The site on the DUF1801 domain-containing protein from Rhodospirillales posed a problem of mixed chemistry. Its strands and helices placed aliphatic and aromatic side chains beside charged ones, so a binder had to cover nonpolar surface while compensating polar groups for the water they lost. A nanobody (VHH) was varied against this site, each mutant being made from, and compared with, the best design so far, called the working design. All structures and effects on binding described here were computed, not measured.

Target sequence: MNKAVILLSRKTLYDDGSIVQVRVWSVAAPVPPSEHGYKYSLFYGRAGERMVGYDNEKGKGDHKHIRGREVPIRFETIEQLIDQFFADVAAVREGRL

Starting nanobody: AVQLQASGGGFVQPGGSLRLSCAASGFTFGPVIMGWFRQAPGKEREFVSAISLLGTPTYYADSVKGRFTISRDNSKNTVYLQMNSLRAEDTATYYCAADGTFDRDPRAWRYWGQGTQVTVSS

Predicted structure:
């Protein structure tokens, strides 16, 4: 079983009922088909509705979800991935996505 | 425990400059998004500026665009606010904040410093 060390775990609830939930692990072996050393699950939305999602769990590789549209992404660094996630969240909240 | 220690406030004449610093400690990964808010007496805490983990993008309140510059040094887990062309209306307690979502709403930010006073007066 792949050993994982939590690096970032955070949940924020907005007054409009939406949430951000961010989890990032360092893993001993890559989560296939990813080749890097991270597992992540980044979520913005409401209960029952994902507006922005980034994950590489469950064998699907590095990808994101924008309002139900699933798109593969290229992983560069975990810091860049985190920055892009929050940029997408800001864009959704401002009506640009 | 996470701590944010803001410093660099003081008294300055209109047109002057100050540089605020905020050192973060107690993070396992380090702070992600960092920012500055301010609160004048009798007013609500308002957004000033925010900076991403890698230093771009940056965001500014309209009232400070062109005069204030946010930057960060991740080797020191420290965010800075260079404040130029200061005006009397910039007088406030300045608070650093961490792990927000680039949202201008203070409730979207998890960690807060105690603040540093900036007073702009002739």
């Amino acid at each position: 079983m792949n050993k994982a060390v939590i690096l970032l775990s955070r949940k924020t609830l907005y007054d409009d009922g939406s949430i951000v939930q961010v989890r990032v692990w360092s893993v001993a072996a890559p989560v296939p088909p990813s080749e890097h050393g991270y597992k992540y699950s980044l979520f913005y939305g409401r209960a029952g509705e994902r507006m922005v999602g980034y994950d590489n769990e469950k064998g699907k590789g590095d990808h994101k979800h924008i309002r139900g549209r699933e798109v593969p992404i290229r992983f560069e660094t975990i810091e860049q991935l985190i920055d892009q996630f929050f940029a997408d969240v800001a864009a959704v909240r401002e009506g640009r996505l | 425990a996470v701590q944010l220690q803001a410093s660099g406030g003081g008294f300055v004449q209109p047109g002057g400059s100050l540089r605020l610093s905020c050192a973060a400690s107690g993070f396992t990964f380090g702070p992600v998004i960092m920012g500055w808010f301010r609160q004048a007496p009798g007013k609500e805490r308002e957004f000033v500026s925010a900076i991403s983990l890698l230093g771009t993008p940056t965001y500014y309140a309209d009232s400070v665009k062109g005069r204030f510059t946010i930057s960060r040094d991740n080797s020191k887990n420290t965010v800075y606010l260079q404040m130029n062309s200061l005006r009397a209306e910039d007088t406030a307690t300045y608070y650093c904040a961490a792990d927000g979502t680039f949202d201008r709403d203070p409730r979207a930010w998890r960690y807060w410093g105690q603040g540093t006073q900036v007073t702009v007066s002739s």

Residues were numbered sequentially along each chain, without an antibody numbering scheme.

The first mutant, F29->R + L53->R, had far lower predicted affinity than the start. In the binder's CDR1, F29 had rested against target L7 and I82, while L53 in CDR2 had touched target E79 and hydrogen-bonded to D83 through its backbone. No reliable binding mode remained. Placing a charge against aliphatic side chains was a plausible cause, although the two swaps were not separated.

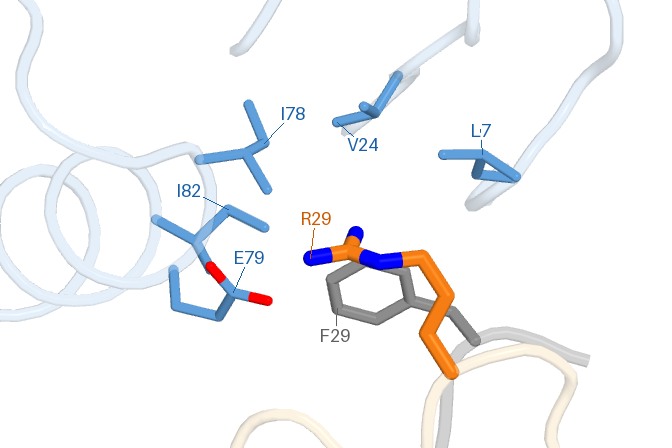
F29->R is overlaid on the earlier pose near target L7, I78 and I82, with the old side chain gray, the new one orange and target residues blue. Dashes in these pictures mark polar contacts in a single prediction; the text follows the consensus of the predictions, so the two can differ.

With S52->K, computed binding went down sharply. The small CDR2 serine had hydrogen-bonded to target D83, and the mutant could not be placed with confidence. Lysine complemented the aspartate in charge, but was probably too long for the space.

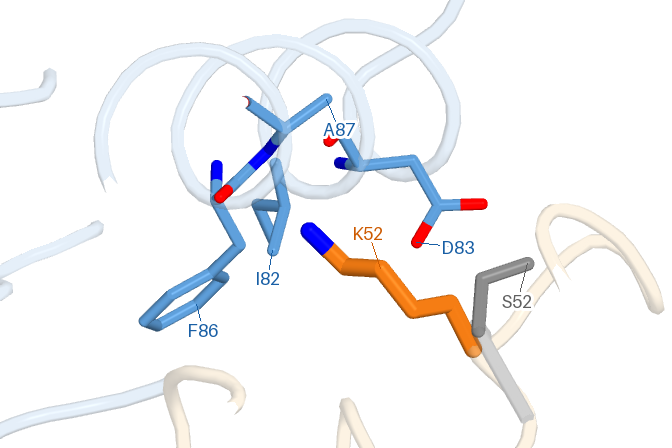
S52->K is overlaid on the earlier pose beside target D83 and F86.

The CDR1 swap I33->R was predicted to be strongly deleterious. Isoleucine had lain against the ring of target F86, whereas arginine gave no dependable complex, suggesting that this ring needed a nonpolar partner.

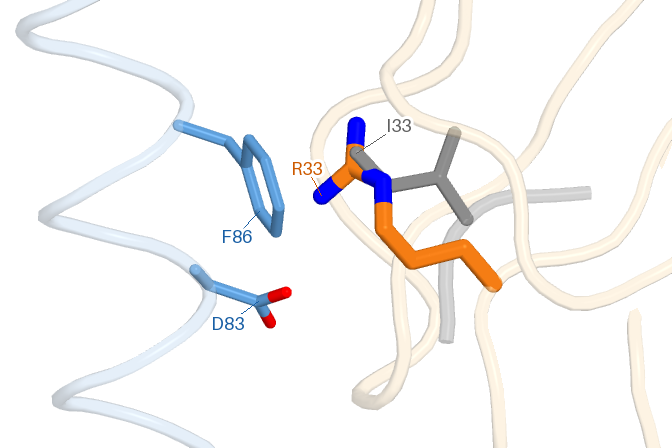
I33->R is shown with target D83 and F86.

Predicted affinity decreased greatly for S52->N + L54->K. Binder S52 and the backbone of L54 had both hydrogen-bonded to target D83, with the leucine lying across E79, Q80 and D83. The mutant had no convincing pose, and either swap could have disturbed the fit around the aspartate.

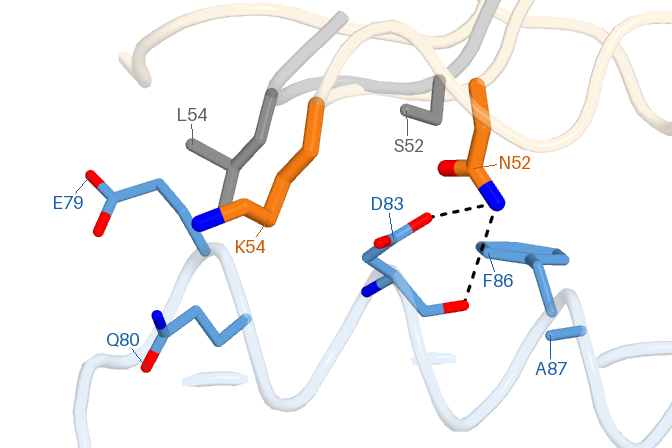
S52->N + L54->K is shown with target E79, Q80 and D83.

F29->A + D103->W was predicted to be harmful. Alanine only grazed target L7, L8 and R10, where phenylalanine had packed against L7 and I82. In CDR3, tryptophan exchanged a salt bridge to target R93 for contact with A90, and neighbouring binder F102 moved from target F86 to R93 and E94. Lost nonpolar packing in either loop may have been responsible.

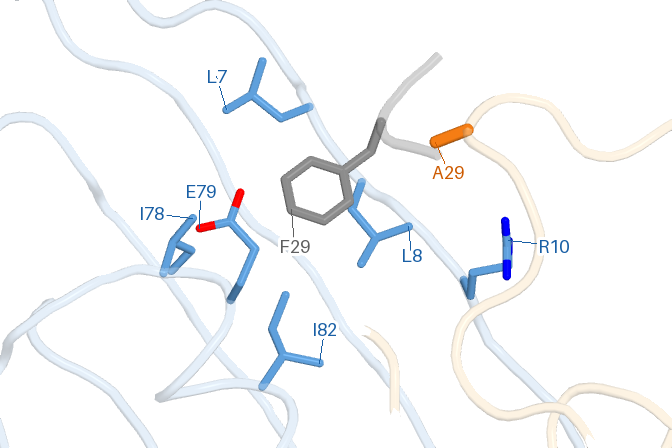
F29->A is shown with target L7, L8, R10 and I82.

For D99->S, predicted affinity was much lower. This CDR3 aspartate had formed a salt bridge with R10 on a target strand, and no trustworthy complex emerged without it. A shorter, neutral hydroxyl apparently could not replace the carboxylate.

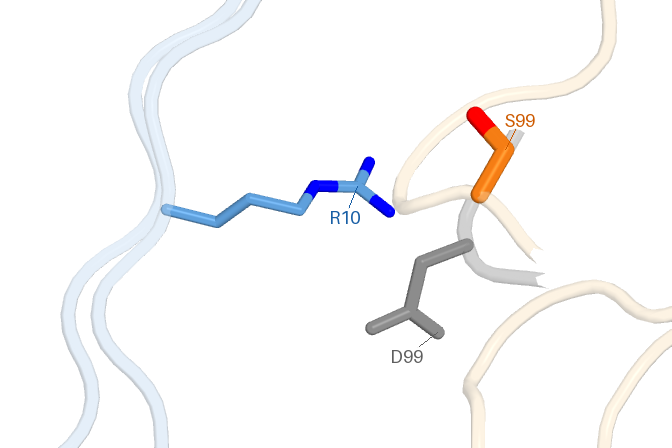
D99->S is overlaid on the earlier pose beside target R10.

With I33->F, predicted affinity increased. Phenylalanine kept the contact with target F86, now ring against ring, and the pose shifted. Binder V32 reached target I82, and the backbones of binder G55 and T56 gained hydrogen bonds to target D83. These gains seemingly outweighed the loss of the salt bridge from binder D103 to target R93 and of CDR3 packing against target Y14 and D15. This mutant became the working design.

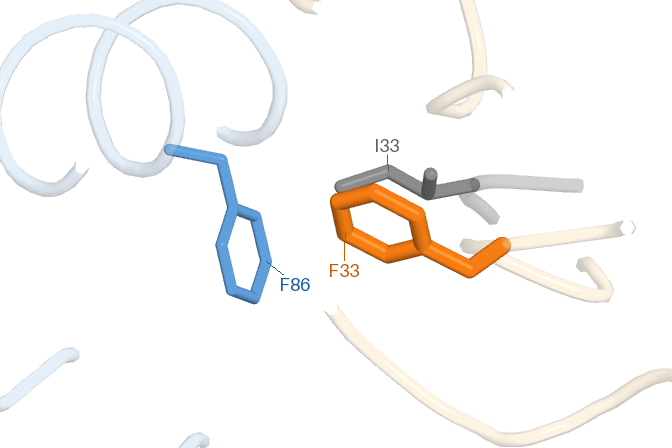
I33->F is shown with target F86.

P57->L, in CDR2, was predicted to be beneficial. Proline had touched target F86, and leucine covered both F86 and A87. The longer, more flexible side chain probably extended the nonpolar cover along the helix. The swap was carried forward alongside I33->F.

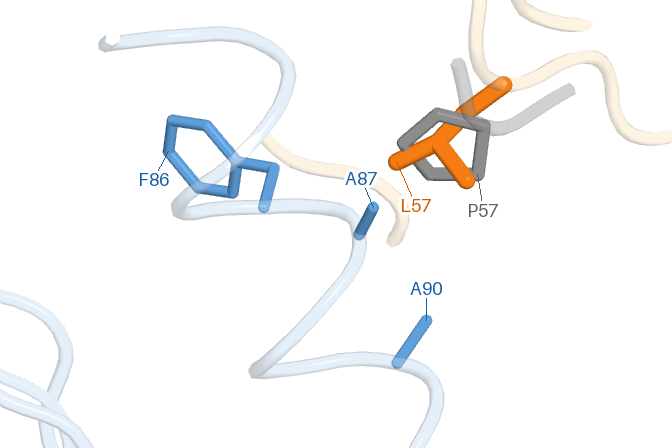
P57->L is shown with target F86, A87 and A90.

Computed binding went down steeply with F29->W + S52->Q. In the working design, F29 had nestled among target L7, I78 and I82, and S52 had still bonded to target D83. No credible pose was found for the mutant. Both replacements were larger, so crowding at either position was possible.

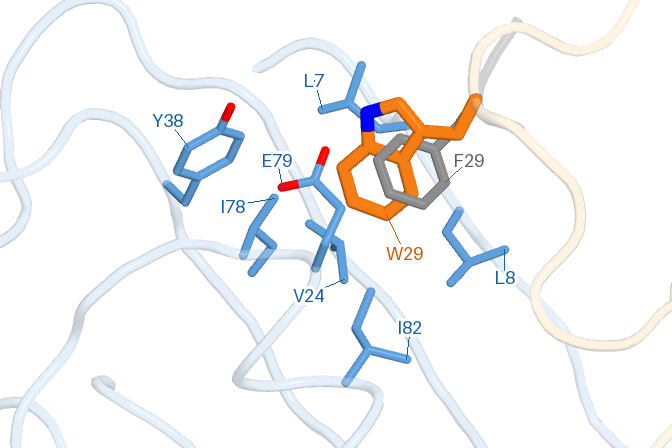
F29->W is shown with target L7, I78 and I82.

The single swap F29->H was predicted to be very harmful. Histidine retained contact with target L7 but not I78 or I82, and binder G55 and T56 lost, respectively, a backbone hydrogen bond and packing with target D83. The smaller, more polar ring seemed unable to span strand and helix, with effects that reached CDR2.

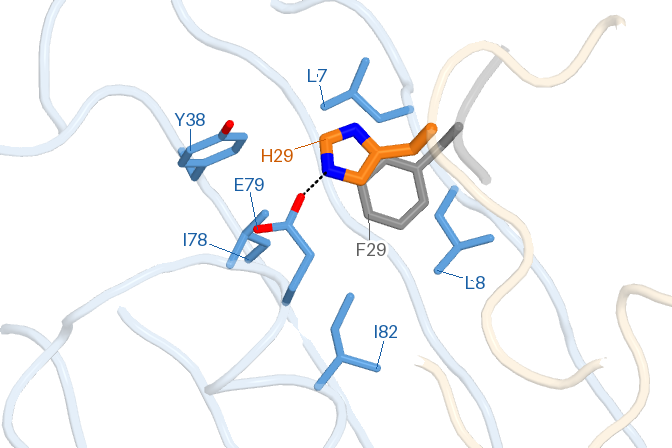
F29->H is shown with target L7, L8, I78 and I82.

G100->Y gave lower predicted affinity. The CDR3 glycine had made no persistent contact, and tyrosine reached target L8. However, binder V32 lost its own contact with that leucine, and hydrogen bonds from the binder's D99 backbone to target R10 and from binder T101 to target Y14 disappeared. Although T101 now touched R10, accommodating the ring probably cost more than it returned.

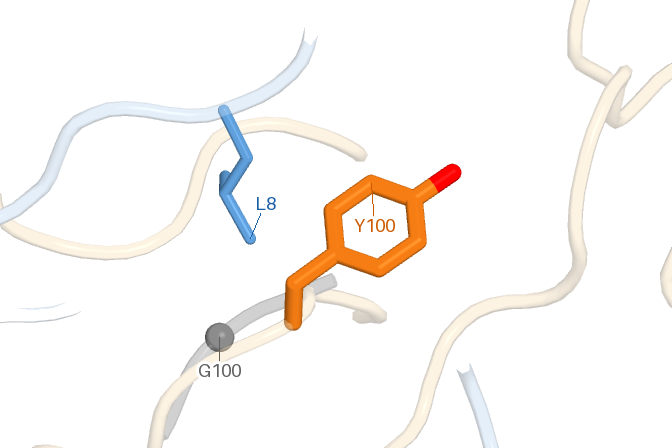
G100->Y is shown beside target L8, with the old binder overlaid on the new pose.

F102->M was predicted to be neutral. The CDR3 phenylalanine had contacted target Y14, V89 and R93, whereas methionine lay against F86, V89 and A90, and binder T101 lost its hydrogen bond to target Y14. One set of contacts apparently substituted for another, and the swap was not kept.

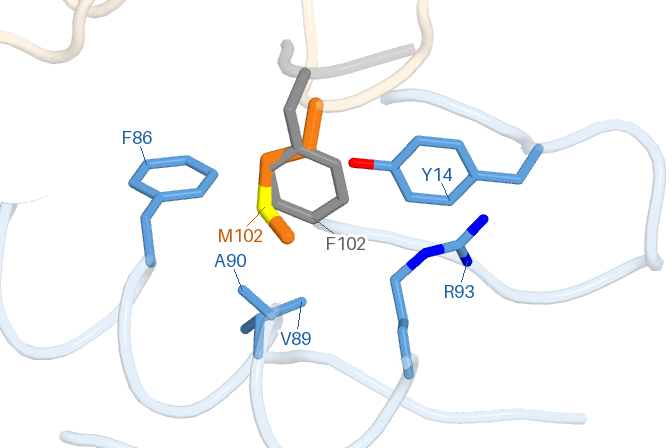
F102->M is shown with target Y14, F86, V89, A90 and R93.

Predicted affinity was essentially unchanged by T101->L + R110->D, both in CDR3. Leucine bonded to target Y14 through its backbone, in place of threonine's hydrogen bond, and touched F86. Aspartate turned a like-charge approach to target R10 into a salt bridge. These gains may have been offset elsewhere, since binder V32, F102 and A108 lost contacts with target I82, Y14 and R10, respectively. Neither swap was retained.

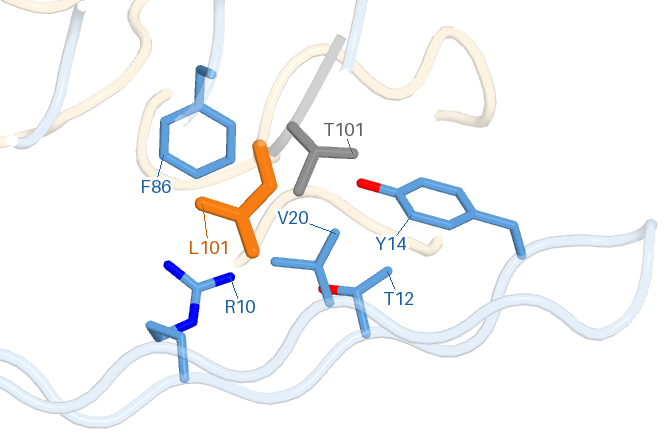
T101->L is shown with target R10, Y14 and F86.

For L57->K, computed binding went down by a wide margin. Leucine had covered target F86 and A87. Lysine left F86, lay against A87 and A90, and formed a salt bridge with target E94 while approaching the like charge of R96. The new ion pair presumably could not repay both the lost packing and that repulsion.

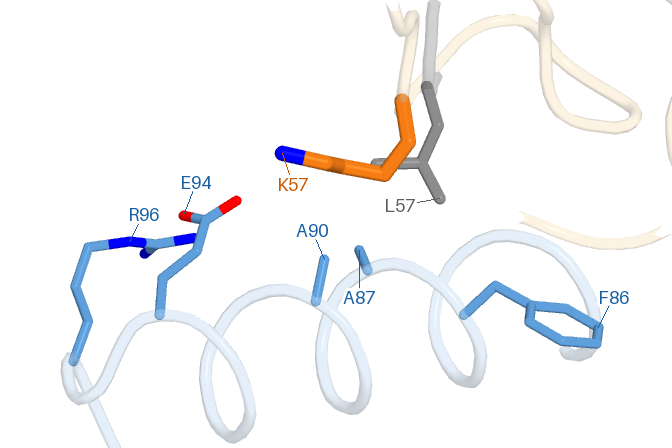
L57->K is shown with target F86, A87, E94 and R96.

T56->K, in CDR2, was predicted to be harmless but offered no gain. Lysine gave up threonine's side-chain hydrogen bond to target D83, kept the backbone one, and added a hydrogen bond to Q84 and packing against Q84 and A87. The preserved backbone bond may explain this tolerance. The working design kept threonine.

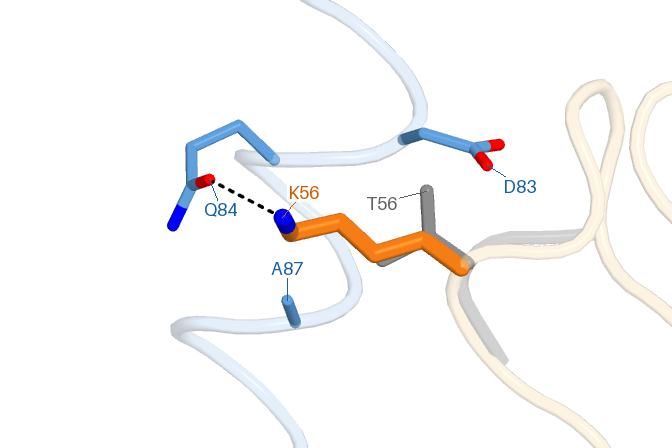
T56->K is shown with target D83, Q84 and A87.

With G100->Q + R107->N, computed binding went up. Glutamine lay against target L8 and R10, where glycine had lacked a stable partner, and asparagine gave up arginine's marginal contact with target D15. CDR3 also rearranged: T101 moved its hydrogen bond from target Y14 to T12 and reached V20, F102 traded packing against target Y14 for a backbone hydrogen bond, and D99 lost its backbone bond to target R10. Flexible glutamine may have fitted where tyrosine had not, but its contribution was not isolated. Both swaps entered the working design.

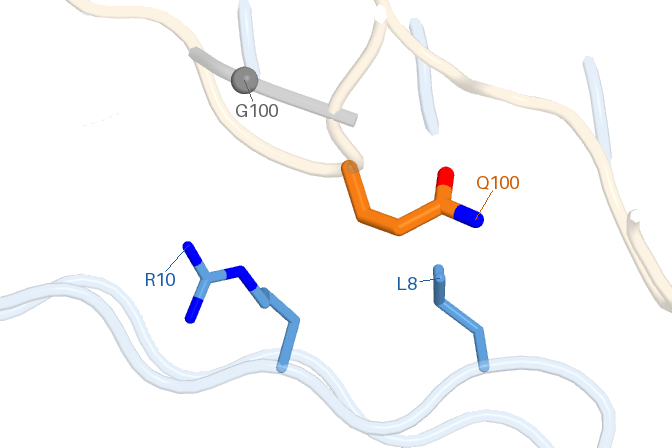
G100->Q is shown beside target L8 and R10, with the old binder overlaid on the new pose.

S52->R + A108->G was predicted to be highly deleterious. Arginine replaced serine's hydrogen bond to target D83 with a salt bridge and touched F86, but the backbones of binder L53 and G55 let go of D83, and binder V32 left target L8. In CDR3, glycine made a backbone hydrogen bond to target R10, which alanine had only brushed. Displacement of CDR2 by a larger residue would fit all the mutants at position 52, though A108->G may have contributed.

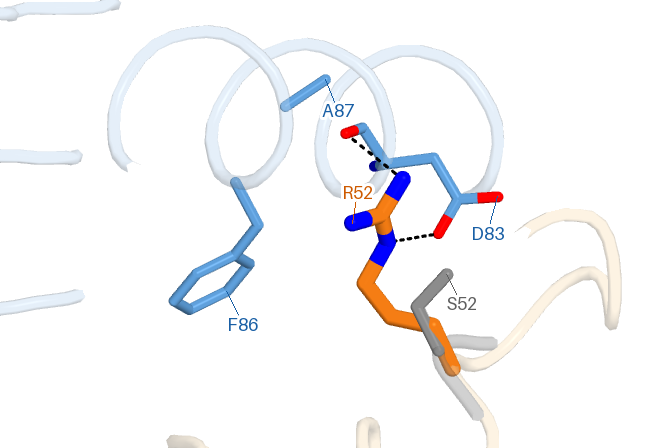
S52->R is shown with target D83, F86 and A87.

The best design overall therefore carried I33->F + P57->L + G100->Q + R107->N. Its predicted affinity was far higher than that of the start, and its interface was modelled with confidence.

Final nanobody: AVQLQASGGGFVQPGGSLRLSCAASGFTFGPVFMGWFRQAPGKEREFVSAISLLGTLTYYADSVKGRFTISRDNSKNTVYLQMNSLRAEDTATYYCAADQTFDRDPNAWRYWGQGTQVTVSS

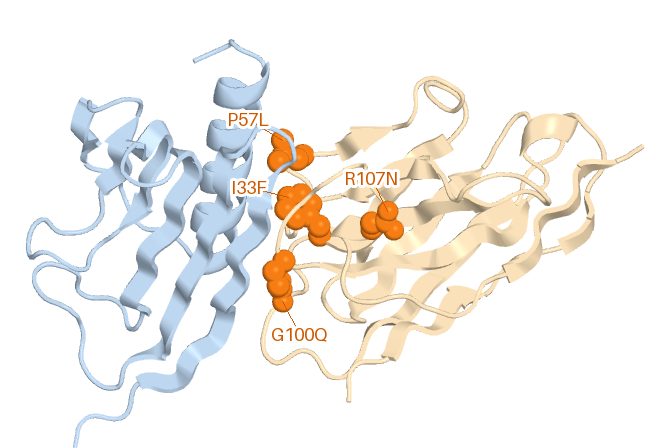
The final complex is shown with the target pale blue, the binder pale orange and side chains that differ from the start as orange spheres.

Taken together, the predictions favored a binder that combined nonpolar cover with specific partners for target D83 and R10. The cover came from phenylalanine at binder position 29, against target L7, L8, I78 and I82, and from phenylalanine at 33 and leucine at 57 around target F86. Target D83 was best served by a small serine at binder position 52 and the backbone of residues 53 to 56. Target R10 called for an acidic side chain at binder position 99, and glutamine at 100 was favored in combination with asparagine at 107. Binder positions 56 and 102, and 101 together with 110, tolerated the alternatives tried. The predictions argued against enlarging binder residue 52, replacing the phenylalanine at 29, putting tyrosine at 100, or placing a positive charge at 33 or 57, even with acidic target residues close by.